Substitutions in an antibody Fv designed against a Pseudomonadota ester cyclase

The target was an ester cyclase from Pseudomonadota, possibly a single domain of the protein: MSPNLADLYSDYIACLNAQDWENLGHFVHPDVVHNAKPLGLHGYRSMLEADYRAIPDLRFAIEFLVIDPPKLAARLAFNCTPVGEFLGLAVNGTRISFAENVFYAFEDGRIREVWSVIDKVAIEAQLRSA

The starting Fv, numbered sequentially along each of its heavy and light chains, was: VH: QVQLVQSGAEVKKPGASVKVSCKASGYTFKASMMNWMRQAPGQGLEWMGWIPPAAGYATYADKFQGRVTFTLDTSISTAYMELSRLRSDDTAVYYCARNYEIVEVNVYVIDIWGQGTLVTVSS VL: DVVMTQSPLSLPVTLGQPASISCRSSQSLLGVDGLNYLHWYLQKPGQSPQLLIYLASNRASGVPDRFSGSGSGTDFTLKISRVEAEDVGVYYCMQDIKLPNTFGQGTKLEIK

A model of the two together, with the target as the first chain:
Amino acid sequence: MSPNLADLYSDYIACLNAQDWENLGHFVHPDVVHNAKPLGLHGYRSMLEADYRAIPDLRFAIEFLVIDPPKLAARLAFNCTPVGEFLGLAVNGTRISFAENVFYAFEDGRIREVWSVIDKVAIEAQLRSA
Amino acid sequence: QVQLVQSGAEVKKPGASVKVSCKASGYTFKASMMNWMRQAPGQGLEWMGWIPPAAGYATYADKFQGRVTFTLDTSISTAYMELSRLRSDDTAVYYCARNYEIVEVNVYVIDIWGQGTLVTVSS
Amino acid sequence: DVVMTQSPLSLPVTLGQPASISCRSSQSLLGVDGLNYLHWYLQKPGQSPQLLIYLASNRASGVPDRFSGSGSGTDFTLKISRVEAEDVGVYYCMQDIKLPNTFGQGTKLEIK
Repeated sequence: MSPNLADLYSDYIACLNAQDWENLGHFVHPDVVHNAKPLGLHGYRSMLEADYRAIPDLRFAIEFLVIDPPKLAARLAFNCTPVGEFLGLAVNGTRISFAENVFYAFEDGRIREVWSVIDKVAIEAQLRSA
Repeated sequence: QVQLVQSGAEVKKPGASVKVSCKASGYTFKASMMNWMRQAPGQGLEWMGWIPPAAGYATYADKFQGRVTFTLDTSISTAYMELSRLRSDDTAVYYCARNYEIVEVNVYVIDIWGQGTLVTVSS
Repeated sequence: DVVMTQSPLSLPVTLGQPASISCRSSQSLLGVDGLNYLHWYLQKPGQSPQLLIYLASNRASGVPDRFSGSGSGTDFTLKISRVEAEDVGVYYCMQDIKLPNTFGQGTKLEIK
């Protein structure tokens, strides 16, 4: 019986939040493509490690999911403090809240392709009000 | 139960360095950032910076940049703070403290502190 | 840096009477998420600080309901409805909306 995609995705998010990179390959396909870039597992891990360097208090929170196997869409919420530049914006230690809307295609129970958009306009608005 | 246990008091001369340890237990060490604060005798609290356990890249308050280094040994769930070129005004109690996630609102807060380590710098 | 200003700095109180501590910040601590990034800590004599109130108004686990926090933006208040002997110590507010995190100067509560 195939595992529930919602449970798999929750475990994947827990893996990210624990920064458990040694186990990332349980959730992410070796040939993963992210926003049309064929990163592979190594490149995907490197991207996540860079995100945590820029945002030490990064945490992925699932706001909601829409599931139609082998596809899943997630709205992720973030409340964090980038220490310098983020998405070309000078955040410099200001706490920001924003969303990421992301689609996934799974293959053999692992993430094979990712289409991700971060709400940069919301971040820009917060920095103007600060 | 969550606990942070720090190394014992130190007496140092000006110009020396000190390394304070902070051993964590009762929670997943890699899931929480570690903060360092200090408190000079009779004074208030001062945030020195933080280090995420998995990524290992510390953030330091500008005042301490260049003299302080935060490090980790995740195999023994221990954080370290090293302060170099000590001066008499570095005499203080040094605290480690973890960030804890308030899941309901997706926010980290500093909740549990170590017992403190007195560092005395005198000739 | 965000400057946190507490008043009073010294607070003698009669057992069983209410106490109130003010904290003012040099900039708004209200995030776009509607949360105020202001926390209260108590440092009892000879002890390390302990979390009392997080996000302006939420009691930490194990904190008695005689403690309450209120306020928004730049002005915050910690109240103790009936002061007990165990409440003696120094109270600090702290902000984490902007790095570096900063504390108020502290309010020393004493039984008179």

All structures and changes in binding described here were computed, and none was measured.

The first variant carried heavy A55N in CDR-H2, where the alanine had formed a hydrogen bond to target Q19 through its backbone. The substitution was predicted to improve binding greatly. The asparagine bonded to Q19 through its side chain, and nearby heavy Y57 gained a hydrogen bond to target R53. A short, neutral amide can both donate and accept hydrogen bonds, which probably suited the glutamine opposite it. This variant became the parent sequence.

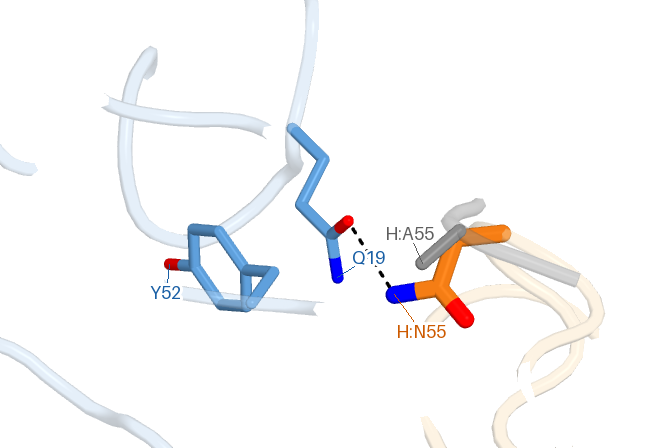
Heavy A55N is shown with target Q19 and Y52, with the old side chain in gray, the new one in orange and target residues in blue. Dashes in these pictures mark polar contacts in a single prediction; the description keeps to bonds found in a majority of the models.

Light K98S replaced a CDR-L3 lysine that hydrogen-bonded to target T94 and the backbone of target N92. Relative to the parent sequence, it was likely detrimental to binding. The serine only grazed target N92, G93 and T94, apparently being too short to bond with this loop. A new contact between heavy W50 and target T81 did not compensate, and the lysine was kept.

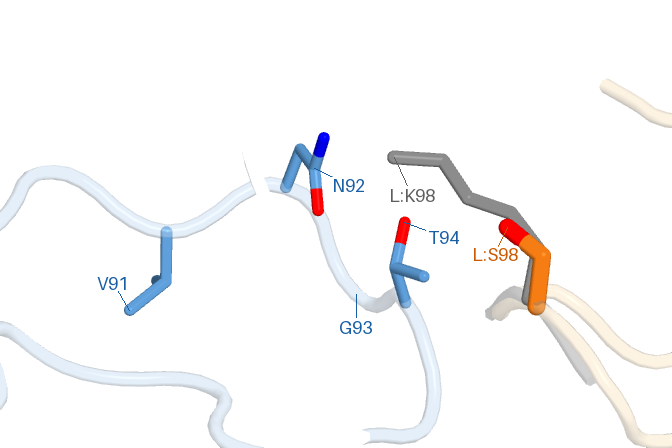
Light K98S is shown with target V91, N92, G93 and T94.

Light G31L added a side chain in CDR-L1, where the glycine had made no stable contact with the target. The prediction was that binding would be improved. The leucine packed against target R95, I96 and S97, where a loop runs into a strand, and probably helped by burying surface that glycine had left uncovered. The substitution was carried into the parent sequence.

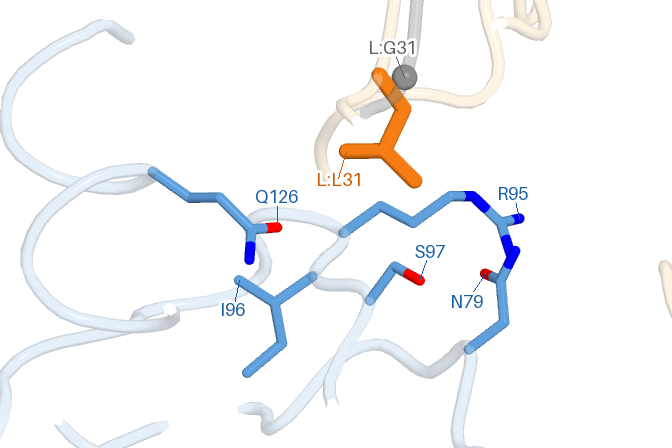
Light G31L is shown with target N79, R95, I96, S97 and Q126.

Heavy N55L exchanged the asparagine that lay against target Q19 and bonded to it for a nonpolar residue of similar size. This probably impaired binding. The leucine rested against target E49 instead. Its side chain cannot form hydrogen bonds, which suggested that size alone was insufficient for pairing with Q19. The asparagine was retained.

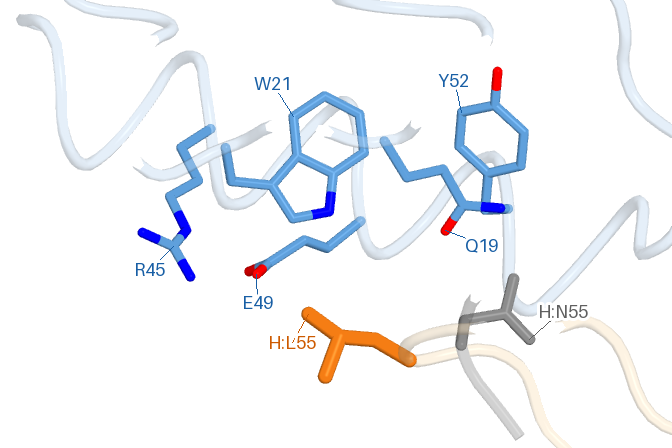
Heavy N55L is shown with target Q19, W21, R45, E49 and Y52.

Heavy Y57V removed a CDR-H2 aromatic ring that lay against Y52 and R53 in a target helix. It was predicted to have little effect on binding. The valine maintained contact with R53 alone, and the hydrogen bonds from heavy N55 to target Q19 and from light K98 to target T94 disappeared. The contacts did not explain why these losses were tolerated. The parent sequence was unchanged.

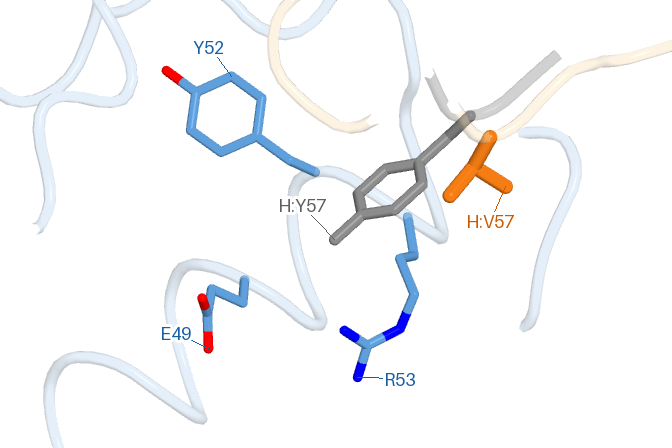
Heavy Y57V is shown with target E49, Y52 and R53.

Heavy N55D converted the amide that bonded to target Q19 into a carboxylate of nearly the same shape. Compared with the parent sequence, this was expected to be highly detrimental to binding. The aspartate had no stable target contact, and light K98 lost its bond to target T94, although heavy W50 gained contact with target T81. Aspartate lacks the amide's hydrogen-bond donor and is costly to remove from water, either of which could have disfavored it here. It was not adopted.

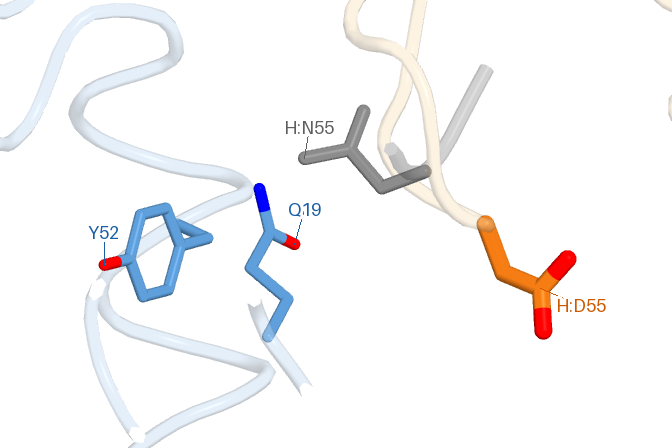
Heavy N55D is shown with target Q19 and Y52.

Light D33S altered a CDR-L1 aspartate that hydrogen-bonded to N79 in a target strand. With this substitution, binding would probably be severely compromised. The serine made only marginal contact with target N79 and S97. It seemed too short to preserve the bond, and the loss of negative charge near target R95 may also have mattered. The aspartate stayed.

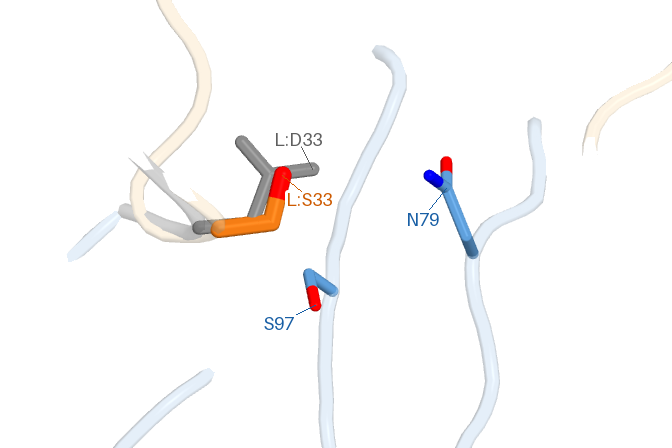
Light D33S is shown with target N79 and S97.

Heavy Y108W enlarged a CDR-H3 aromatic residue that rested against target R59. This probably made little difference to binding. The tryptophan lay against the same arginine, suggesting that either ring offered an adequate surface and that the extra bulk added little. The tyrosine was kept.

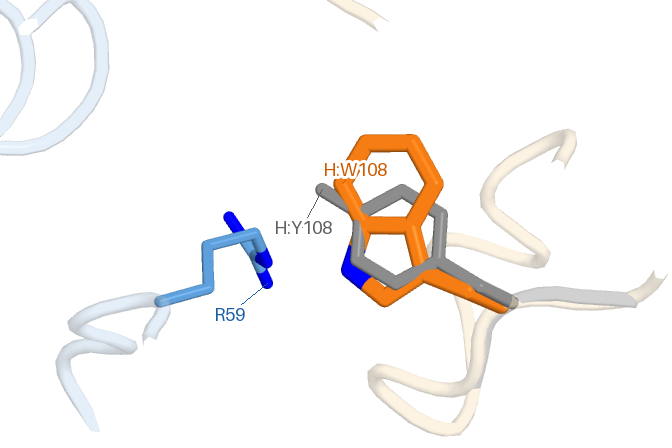
Heavy Y108W is shown with target R59.

Heavy N55Y placed an aromatic ring where asparagine had engaged target Q19. It was predicted to weaken binding. The tyrosine lay against target W21 and gave up the interaction with Q19. Although its hydroxyl can form hydrogen bonds, the ring probably held that group too far out to stand in for the amide. The variant was set aside.

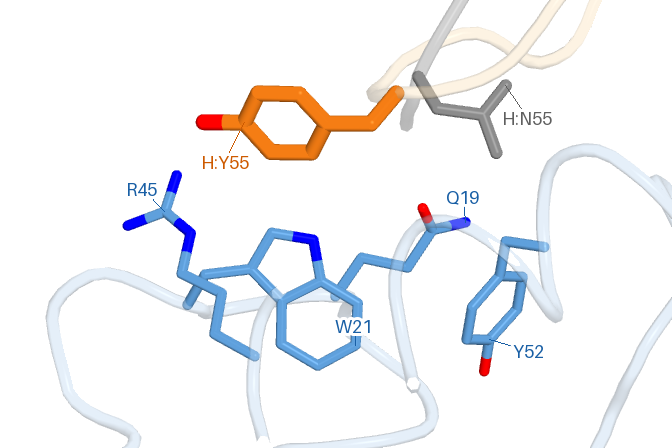
Heavy N55Y is shown with target Q19, W21, R45 and Y52.

Heavy V107T changed a CDR-H3 valine that only brushed target N79. Relative to the parent sequence, it was likely beneficial for binding. The threonine formed a hydrogen bond to target R95. Because threonine keeps the branched shape of valine while replacing a methyl group with a hydroxyl, it probably supplied a polar partner for the arginine without needing more room. The substitution joined heavy A55N and light G31L in the parent sequence.

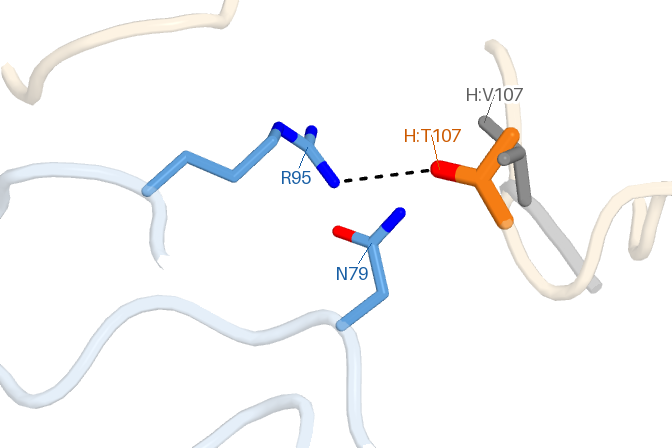
Heavy V107T is shown with target N79 and R95.

Light Y37Q replaced a CDR-L1 tyrosine that hydrogen-bonded to target N79 and lay against target R95. The modelling indicated that binding would be compromised. The glutamine lost the bond to N79 but stayed against R95 and bonded to it, while light D33 gained contact with target S97. Farther away, packing was lost between heavy N55 and target Q19 and between heavy Y57 and target Y52. This loosening of CDR-H2 may have contributed to the result, and the tyrosine was retained.

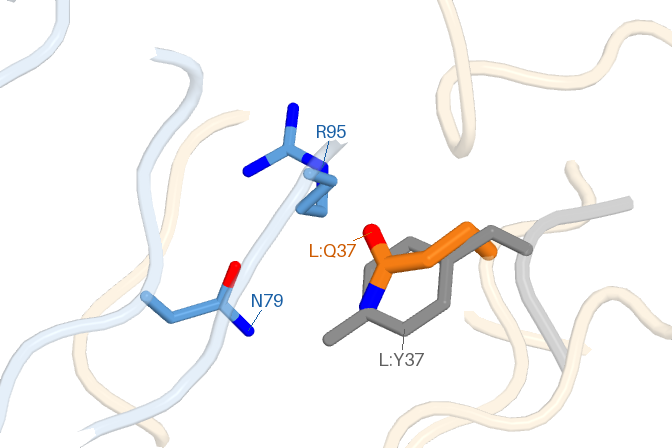
Light Y37Q is shown with target N79 and R95.

Light Y37N put a shorter amide in place of the same tyrosine beside target N79 and R95. It probably made no appreciable difference to binding. Like glutamine, the asparagine traded the bond to N79 for one to R95, so that trade alone could not account for the glutamine result. The CDR-H2 contacts survived in this variant, which may explain the difference. The substitution was not carried forward.

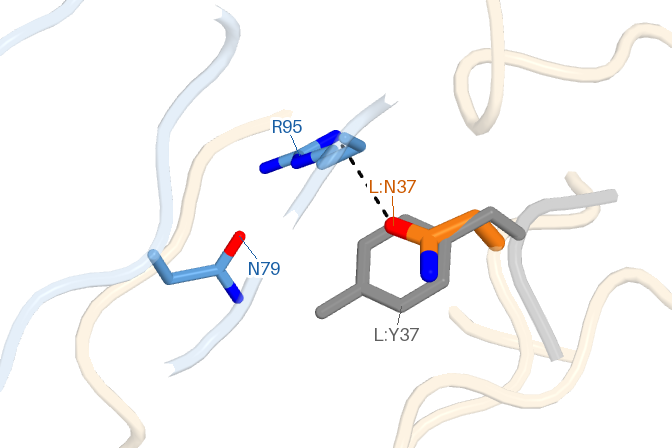
Light Y37N is shown with target N79 and R95.

Light D96L removed the charge from a CDR-L3 residue that held target R95 through a salt bridge and a backbone hydrogen bond. It had essentially no effect on computed binding. The leucine kept the backbone bond but not the salt bridge. Heavy E101 also lost its salt bridge to target R59, and light K98 its bond to the backbone of target N92. Salt bridges often barely repay the cost of shedding water, which may have applied here. The parent sequence remained as it was.

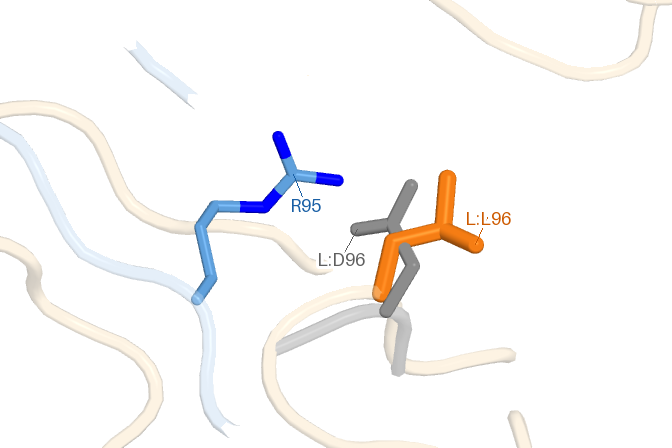
Light D96L is shown with target R95.

Heavy N55Q lengthened the side chain that bonded to target Q19 by one methylene group. Against the parent sequence, this was predicted to be strongly detrimental to binding. The glutamine left Q19 and only grazed target W21. Heavy Y57 lost its packing against target Y52 and its bond to target R53, although heavy T59 gained contact with target V83. The amide apparently had to sit at the distance from the backbone that asparagine provided, and asparagine was kept.

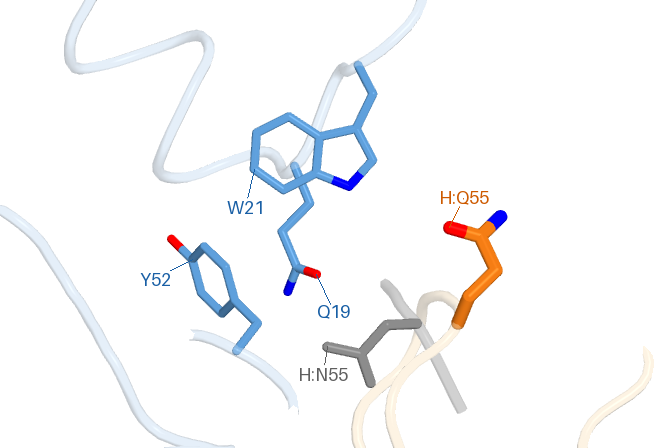
Heavy N55Q is shown with target Q19, W21 and Y52.

Light D96T put a small, neutral polar residue in place of the aspartate paired with target R95. Binding would probably be left about as it was. The backbone bond to R95 again persisted without the salt bridge, while the bonds from heavy T107 to R95 and from light K98 to the target N92 backbone were lost. Together with the leucine variant, this suggested that the backbone mattered more than the charge at this position. The aspartate remained in place.

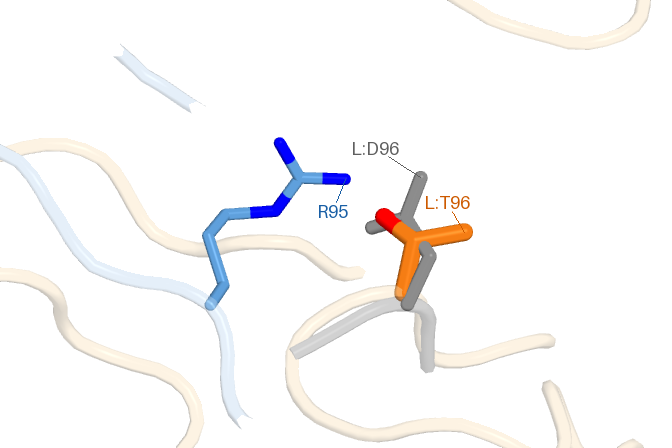
Light D96T is shown with target R95.

Heavy A54S added a hydroxyl to a CDR-H2 alanine that rested against target Q19. This probably impaired binding. The serine hydrogen-bonded to Q19, but neighboring heavy N55 lost its bond and its packing there. Heavy Y57 also lost contact with target Y52, while heavy T59 gained contact with target V83. The serine appeared to compete with the asparagine for Q19 and to displace a better arrangement, so the alanine was kept.

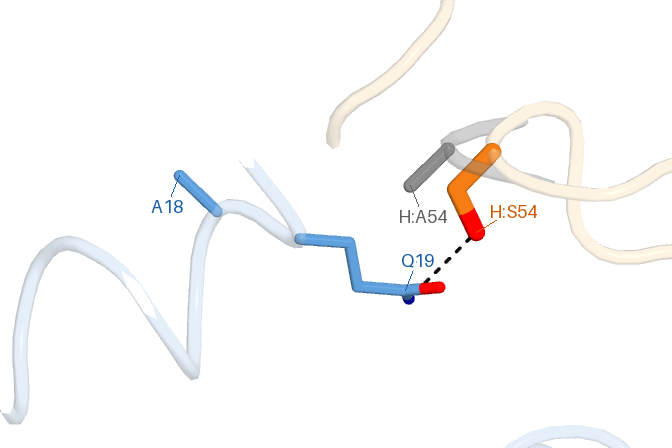
Heavy A54S is shown with target A18 and Q19.

Light I97R changed a CDR-L3 isoleucine that lay against target R95 and shared a backbone-to-backbone hydrogen bond with it. It was predicted to have little effect on binding. The arginine preserved that bond and replaced the packing with a side-chain bond to the R95 backbone, while light K98 lost its bond to the target N92 backbone. These gains and losses may have roughly cancelled. The substitution was not adopted.

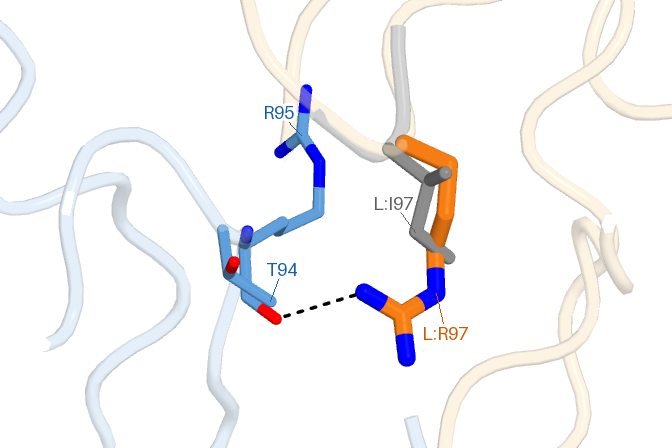
Light I97R is shown with target T94 and R95.

The best design overall carried heavy A55N, heavy V107T and light G31L. It was predicted to bind far better than the starting Fv, and its interface was modelled with confidence. Its sequence was: VH: QVQLVQSGAEVKKPGASVKVSCKASGYTFKASMMNWMRQAPGQGLEWMGWIPPANGYATYADKFQGRVTFTLDTSISTAYMELSRLRSDDTAVYYCARNYEIVEVNTYVIDIWGQGTLVTVSS VL: DVVMTQSPLSLPVTLGQPASISCRSSQSLLLVDGLNYLHWYLQKPGQSPQLLIYLASNRASGVPDRFSGSGSGTDFTLKISRVEAEDVGVYYCMQDIKLPNTFGQGTKLEIK

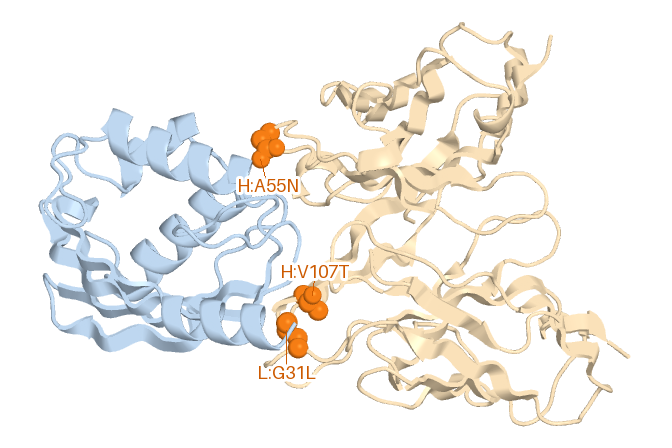
The whole final complex is shown with the target in pale blue, the binder in pale orange and the side chains that differ from the start as orange spheres.

Taken together, the predictions favored a binder that engaged target Q19 through CDR-H2 and surrounded target N79 and R95 with CDR-L1, CDR-L3 and CDR-H3. Opposite Q19, they favored a short, neutral amide at heavy 55 with alanine beside it at heavy 54. Around N79 and R95, they favored aspartate at light 33, a nonpolar leucine at light 31 and the small hydroxyl-bearing threonine at heavy 107. The long side chain of lysine was preferred at light 98 for reaching target N92 and T94. The final model also placed heavy M33 and W50 against target P56 and D57, and light L99 against target T81 and G93, but these binder positions were not varied.

The predictions disfavored a longer, acidic, aromatic or purely nonpolar side chain at heavy 55, a competing hydroxyl at heavy 54, shortening to serine at light 33 or light 98, and glutamine at light 37. They tolerated asparagine at light 37 and the substitutions tried at heavy 57, heavy 108, light 96 and light 97, where the latter two kept their backbone bonds to target R95. Overall, they favored added contacts from side chains that had previously done little, and gave no advantage to new hydrogen bonds made at the expense of existing interactions.